The target was a protein from Lactobacillales containing a type-2 EIIA domain, a component of the bacterial phosphotransferase system for sugar uptake. Its site combined helices, strands and loops, offering hydrophobic side chains, charged groups and exposed backbone.

Target sequence: MYNNMVIPDLVNIHLDGKNQKELFQNVGEDLYRKNYVTEGYLEGIIDREAKYPTGLATQSLNIALPHSDPEYIKEPFIYIARNNRPIQMLQMGDNTELECNYFFFLGIKEPNKQVGLLSKLMELFMNENFIKSLKSIDDEKDMYELIKTNI

The starting design was a helical minibinder of 90 residues: SRARAIVREAVEELKEYGDRLTPVFALYLLKGNREAVRELIRLALEYYRENPSEDLREWLEQFREDAEDVIGEEDYREVYREVLGRDPDQ

Modelled complex:
Amino acid sequence: MYNNMVIPDLVNIHLDGKNQKELFQNVGEDLYRKNYVTEGYLEGIIDREAKYPTGLATQSLNIALPHSDPEYIKEPFIYIARNNRPIQMLQMGDNTELECNYFFFLGIKEPNKQVGLLSKLMELFMNENFIKSLKSIDDEKDMYELIKTNI
Amino acid sequence: SRARAIVREAVEELKEYGDRLTPVFALYLLKGNREAVRELIRLALEYYRENPSEDLREWLEQFREDAEDVIGEEDYREVYREVLGRDPDQ
């Protein structure tokens, strides 16, 4: 259904940002260079995450879903990121602290039509077999294939 | 409570940014907590009632699908009727 938002060039599982700002900068610059976002995207995700955190604790790993207002998105996407070191984030809804290594940066251009993506992502994050597969992958092509076939 | 905080945050973000994604995230975070899910649905529908637009009506169609998946069709319809006074299919 949403597998056209999974793009081979937008998988980076060897990032090494020191904190949230550096991670967001690395991904935001990559997205901008690849023409998926406008110049305001980076500040957009920083500001939104600060006000409404997207961290999500699952049974065995923590994930965040940074996203911006649609005005910054040129083409819809899912940027799949893994950082070598844990990044301090806050959990959605209750702002408890959690450390995340996995990030799905969402390029939501048409929110009314792309809300079903979130349903699918939440379903996958609650699936133990999917999470086990996600944790076992160390190659970007294999990561792309995992997400592409499950979205 | 944690559930109450999740509901409040989702509705506040919806109101501030018009963020149509956060209430959907909250539905799945609250899955299994019938009363919290019903409260989230109620507050989202109250926001629509107070701020009607074609854009929000279209969003509600997708939000309904996710809400029914999380809590069931009967519960969604009950809350909808409590807030809007009519069946969601009208």
């Amino acid at each position: 259904m949403y597998n056209n938002m999974v793009i081979p060039d937008l998988v980076n599982i060897h990032l090494d940002g020191k904190n949230q700002k550096e991670l967001f900068q690395n991904v935001g610059e990559d997205l901008y260079r690849k023409n998926y976002v406008t110049e305001g995207y980076l500040e957009g995700i920083i500001d939104r995450e600060a006000k409404y955190p997207t961290g999500l604790a699952t049974q065995s790993l923590n994930i965040a879903l940074p996203h911006s207002d649609p005005e910054y998105i040129k083409e819809p996407f899912i940027y799949i990121a893994r950082n070598n070191r844990p990044i301090q984030m806050l959990q959605m809804g209750d702002n408890t602290e959690l450390e995340c290594n996995y990030f799905f940066f969402l390029g939501i251009k048409e929110p009314n039509k792309q809300v079903g993506l979130l349903s699918k992502l939440m379903e996958l994050f609650m699936n133990e077999n999917f999470i086990k597969s996600l944790k076992s992958i160390d190659d970007e092509k294999d990561m792309y294939e995992l997400i592409k076939t499950n979205i | 409570s944690r559930a109450r905080a999740i509901v409040r945050e989702a509705v506040e973000e919806l109101k501030e940014y018009g963020d149509r994604l956060t209430p959907v995230f909250a539905l799945y975070l609250l899955k299994g907590n019938r009363e919290a899910v019903r409260e989230l649905i109620r507050l989202a529908l109250e926001y629509y009632r107070e701020n009607p637009s074609e854009d929000l009506r279209e969003w509600l169609e997708q939000f309904r699908e996710d809400a029914e998946d999380v809590i069931g069709e009967e519960d969604y319809r009950e809350v909808y009727r409590e807030v809007l006074g009519r069946d969601p299919d009208q």

All structures and outcomes described here were computed rather than measured, so they remain unverified predictions. Each design was made from the parent sequence, meaning the best so far, and compared with it.

## Design 1: position 62

The first swap was Q to W at position 62 in the binder's helix 4, where glutamine rested against target V115. The ranking hardly moved, and the swap was dropped. Tryptophan kept that contact and hydrogen-bonded to the backbone of target N112, with no evident benefit.

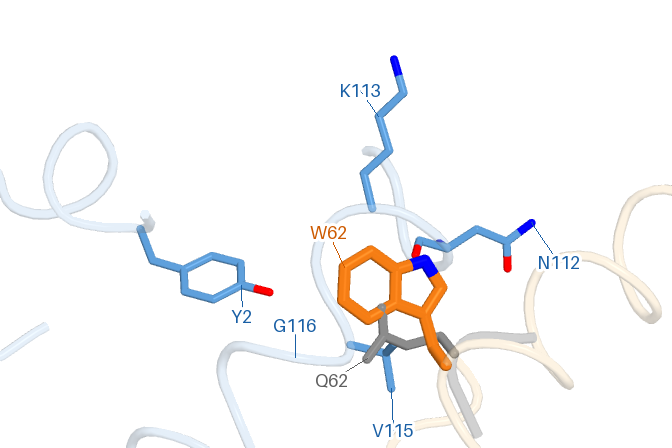
Q to W at position 62 near target N112 and V115, with the old side chain gray, the new one orange and target residues blue. Here and below, any dashes link polar atoms that lie close in one sampled model; the text counts only contacts that most of the models share.

## Design 2: position 25

In helix 2, F to I at position 25 replaced a ring nestled among target L65, M92, L118 and M122. The calculation favored this design, which became the parent sequence. Isoleucine touched the same residues, so the contacts did not explain the gain, though a smaller hydrophobe may have fitted more comfortably.

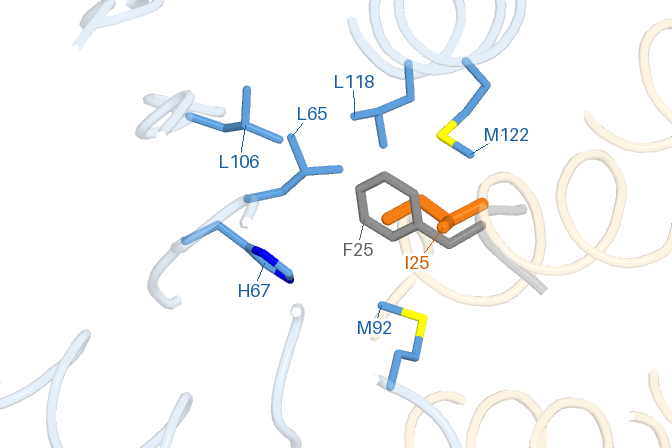
F to I at position 25, with target L65, M92, L118 and M122.

## Design 3: position 12

E to P at position 12 changed a helix 1 residue that only grazed target Y52. It scored far below the parent sequence. No reliable binding arrangement emerged, probably because proline, lacking a backbone amide hydrogen, disrupted the helix.

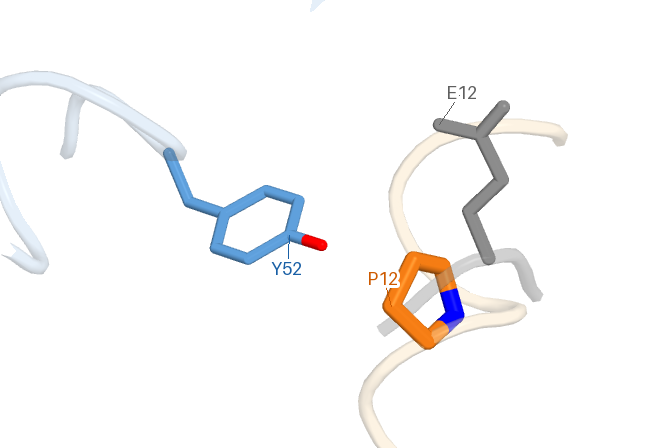
E to P at position 12, with target Y52.

## Design 4: positions 2 and 12

Two helix 1 swaps came together, R to K at position 2 and E to Y at position 12. Arginine had formed a hydrogen bond to target Q91 and a salt bridge to target D94, while glutamate lay at the interface's edge. The pair was predicted to be very harmful. The binder's placement became uncertain, and neither swap could be singled out.

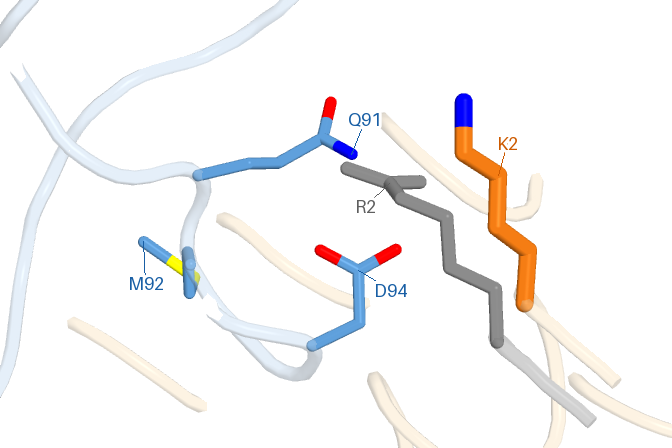
R to K at position 2, with target Q91, M92 and D94.

## Design 5: position 6

Next came I to N at position 6, where helix 1 lightly brushed target M92 and G93. This design ranked far lower, with no dependable model of the complex. Such light contacts hardly explained the drop, but asparagine, polar and a poor helix former, may have unsettled the binder's fold.

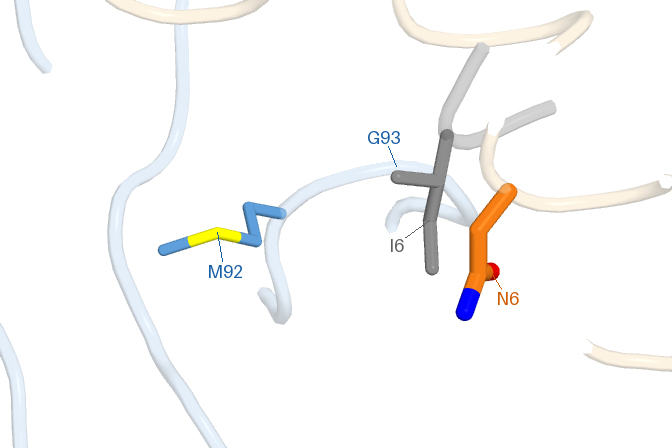
I to N at position 6, with target M92 and G93.

## Design 6: position 13

E to W at position 13 replaced a helix 1 glutamate that formed a salt bridge with target R48 and leaned on target Y52. The calculation strongly disfavored it and could not place the binder reliably. Lost charge pairing and added bulk were both plausible causes.

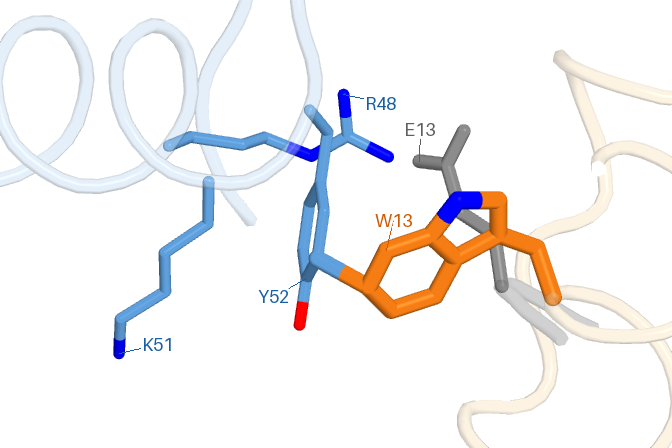
E to W at position 13, with target R48, K51 and Y52.

## Design 7: positions 12 and 16

This design combined E to Q at position 12 with E to A at position 16, both in helix 1. Binder E12 skimmed target Y52, whereas E16 hydrogen-bonded to it and formed a salt bridge with target K51. The result scored below the parent sequence. Glutamine made no lasting contact and alanine only grazed Y52, suggesting that the lost polar bonds mattered, although neither swap was isolated.

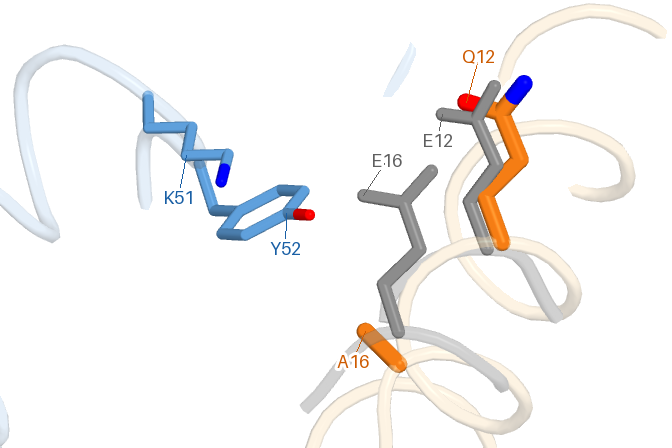
E to A at position 16 and E to Q at position 12, with target K51 and Y52.

## Design 8: leucine at 16

E to L at position 16 changed only the glutamate bonded to target K51 and Y52. It ranked lower. Leucine lay against Y52, but hydrophobic contact apparently could not replace the salt bridge and hydrogen bond.

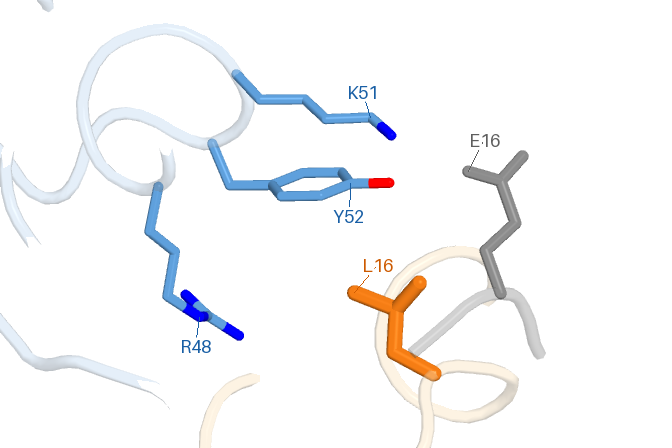
E to L at position 16, with target R48, K51 and Y52.

## Design 9: phenylalanine at 16

E to F at position 16 put an aromatic ring in place of the same partner of target K51 and Y52. The swap was predicted to be harmful. Phenylalanine found no stable contact, and binder D19 lost a hydrogen bond to target H67. Every replacement at 16 thus pointed to a preference for glutamate's polar bonds.

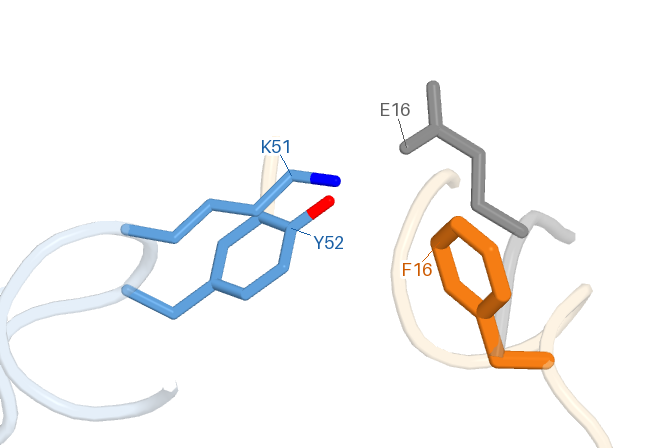
E to F at position 16, with target K51 and Y52.

## Design 10: positions 17 and 66

Y to H at position 17 in helix 1 accompanied D to H at position 66 in helix 4. Tyrosine had rested on target K51 and Y52, and aspartate had hydrogen-bonded to target S119. The calculation disfavored the pair. Binder H66 kept its hydrogen bond, while H17 touched Y52 but not K51. Reduced packing may have contributed, but the swaps could not be separated.

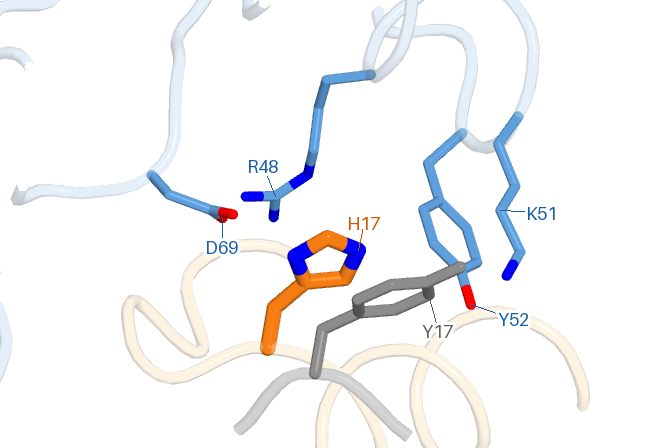
Y to H at position 17, with target R48, K51, Y52 and D69.

## Design 11: serine at 59

In helix 4, W to S at position 59 exchanged a large ring that scarcely reached target N112. It was predicted to be harmless, but was not kept. Serine hydrogen-bonded to N112 as contacts elsewhere shifted, suggesting that the ring was dispensable.

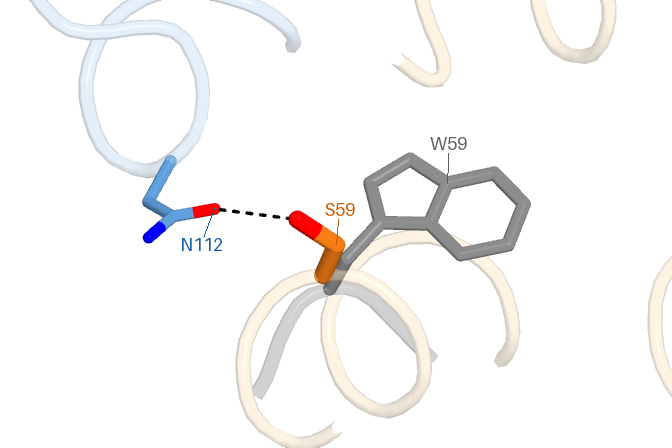
W to S at position 59, with target N112.

## Design 12: position 9

E to Q at position 9 altered a helix 1 residue that touched target Y52 and hydrogen-bonded to the backbone of target G93. This design scored far above the parent sequence and replaced it.

Glutamine kept those contacts, reached target M92 and added a hydrogen bond to the backbone of target P53. Binder Y28 also gained contact with target E123 and M126. Unlike a charged carboxylate, an amide can both donate and accept hydrogen bonds and is easier to bury, which probably suited these target loops.

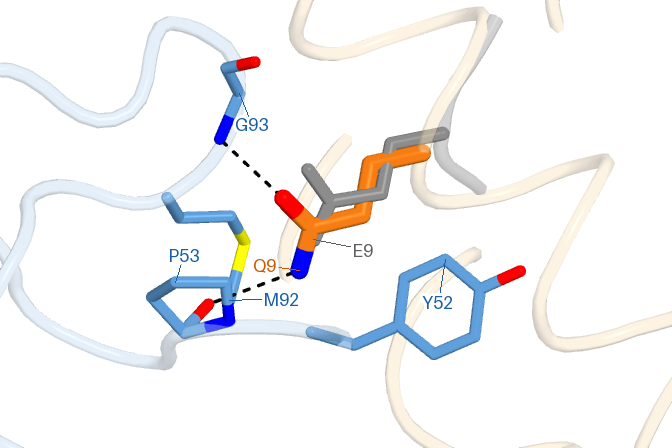
E to Q at position 9, with target Y52, P53, M92 and G93.

## Design 13: position 2

R to D at position 2 reversed the charge of a residue that paired with target D94 and hydrogen-bonded to target Q91 and the M92 backbone. The design ranked about level, leaving the parent sequence in place. Aspartate hardly touched D94, but binder S1 took up hydrogen bonds to Q91 and M92, perhaps compensating.

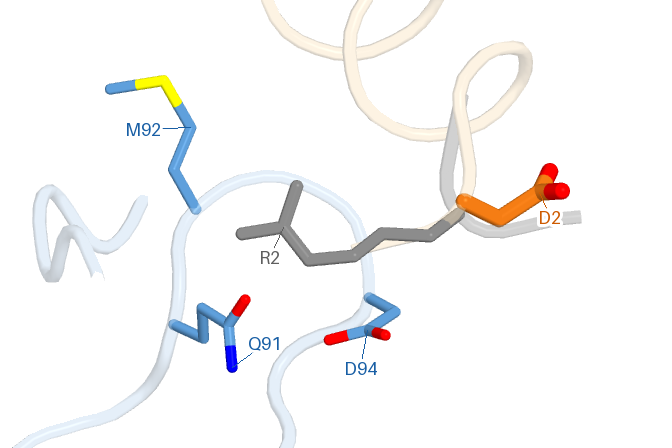
R to D at position 2, with target Q91, M92 and D94.

## Design 14: positions 21 and 24

Helix 2 received L to Y at position 21 and V to T at position 24. Leucine had contacted target H67, I108 and L118, and valine had met target V115 and L118. Together they were strongly disfavored. Tyrosine additionally reached target P111 and V115, while threonine traded V115 for target S119. Crowding or hydroxyl groups in a hydrophobic patch may have been costly, though each swap's share was unknown.

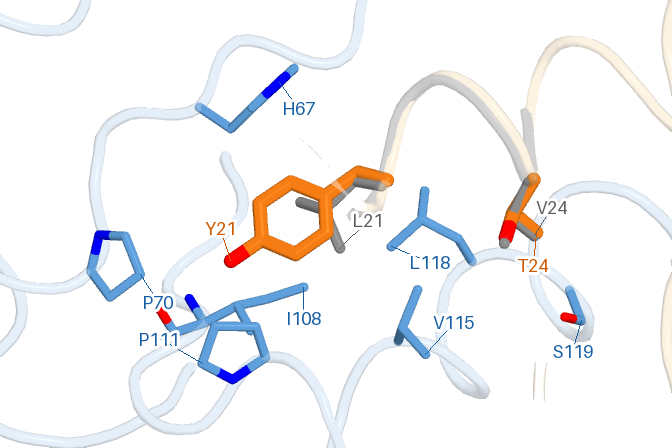
L to Y at position 21 and V to T at position 24, with target H67, I108, V115 and L118.

## Design 15: glutamine at 59

W to Q at position 59 replaced the tryptophan, now in faint contact with target N112 and V115. The calculation was indifferent, and the parent sequence stayed. Glutamine only brushed target P111 and N112, while gains and losses elsewhere may have balanced out.

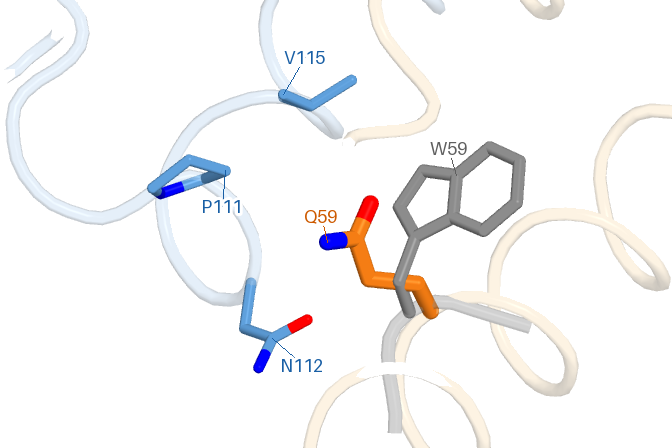
W to Q at position 59, with target P111, N112 and V115.

## Design 16: positions 59 and 69

Here W to Q at position 59 was joined by D to K at position 69, also in helix 4. The tryptophan touched the target only lightly, and binder D69 sat near the likewise negative target E123. The pair scored alongside the parent sequence and was not retained. Glutamine hydrogen-bonded to target N112 and lysine formed a salt bridge with E123, which may have been worth little because water screens surface charges.

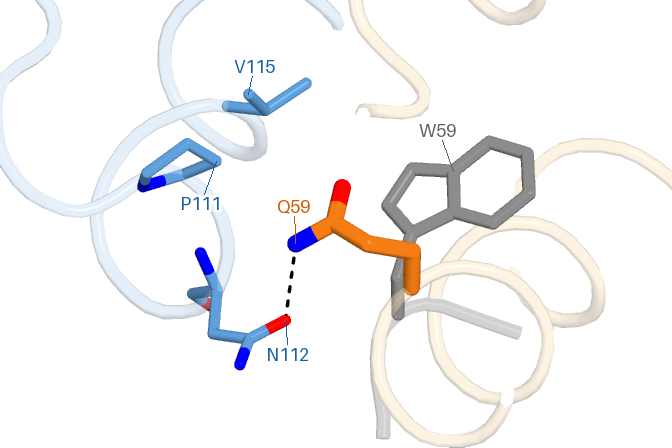
W to Q at position 59 in the paired design, with target P111, N112 and V115.

## Design 17: positions 20 and 59

R to L at position 20, in a binder loop, was paired with W to Q at position 59. Arginine had lain against target P111, and tryptophan had skimmed target N112 and V115. This design ranked higher, and both swaps were kept.

Leucine only grazed V115, while glutamine settled against P111, N112 and V115. Helix 1 gained some contacts and helix 2 lost some. Since the glutamine alone had been neutral, the swap at 20 probably mattered, by itself or by letting its partner fit more closely.

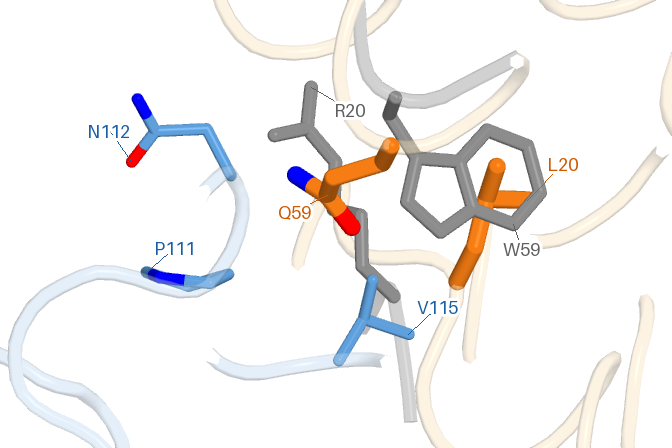
W to Q at position 59 and R to L at position 20, with target P111, N112 and V115.

## What the predictions favored

Design 17 was the overall best, carrying Q9, L20, I25 and Q59. It ranked far above the start, with a confidently predicted interface.

Its sequence: SRARAIVRQAVEELKEYGDLLTPVIALYLLKGNREAVRELIRLALEYYRENPSEDLREQLEQFREDAEDVIGEEDYREVYREVLGRDPDQ

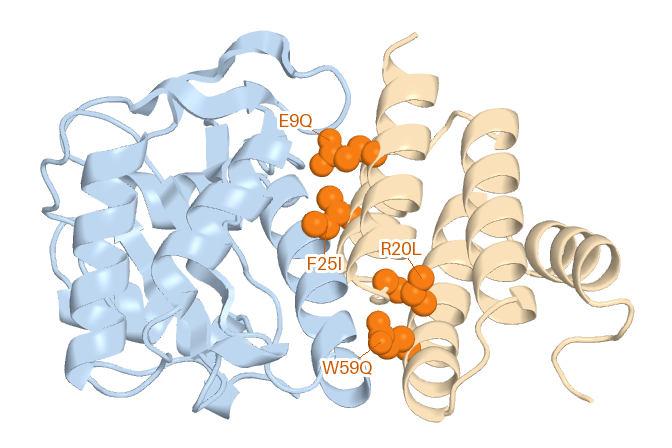
The final complex, with the target pale blue, the binder pale orange and side chains that differ from the start as orange spheres.

On the binder's helix 1, the predictions favored precise polar contacts: a neutral amide at 9 for the backbone of target P53 and G93, and glutamates at 13 and 16 for target R48 and K51, with binder Y17 beside target Y52. On helix 2, they favored aliphatic side chains at 21, 24 and 25 for the hydrophobic patch around target V115, L118 and M122. Leucine at 20 with glutamine at 59 was also preferred, while binder positions 2, 59 and 69 tolerated some very different side chains.

The predictions argued against proline within helix 1, asparagine at 6, hydrophobic replacements for the glutamates at 13 and 16, and hydroxyl-bearing side chains placed together at 21 and 24.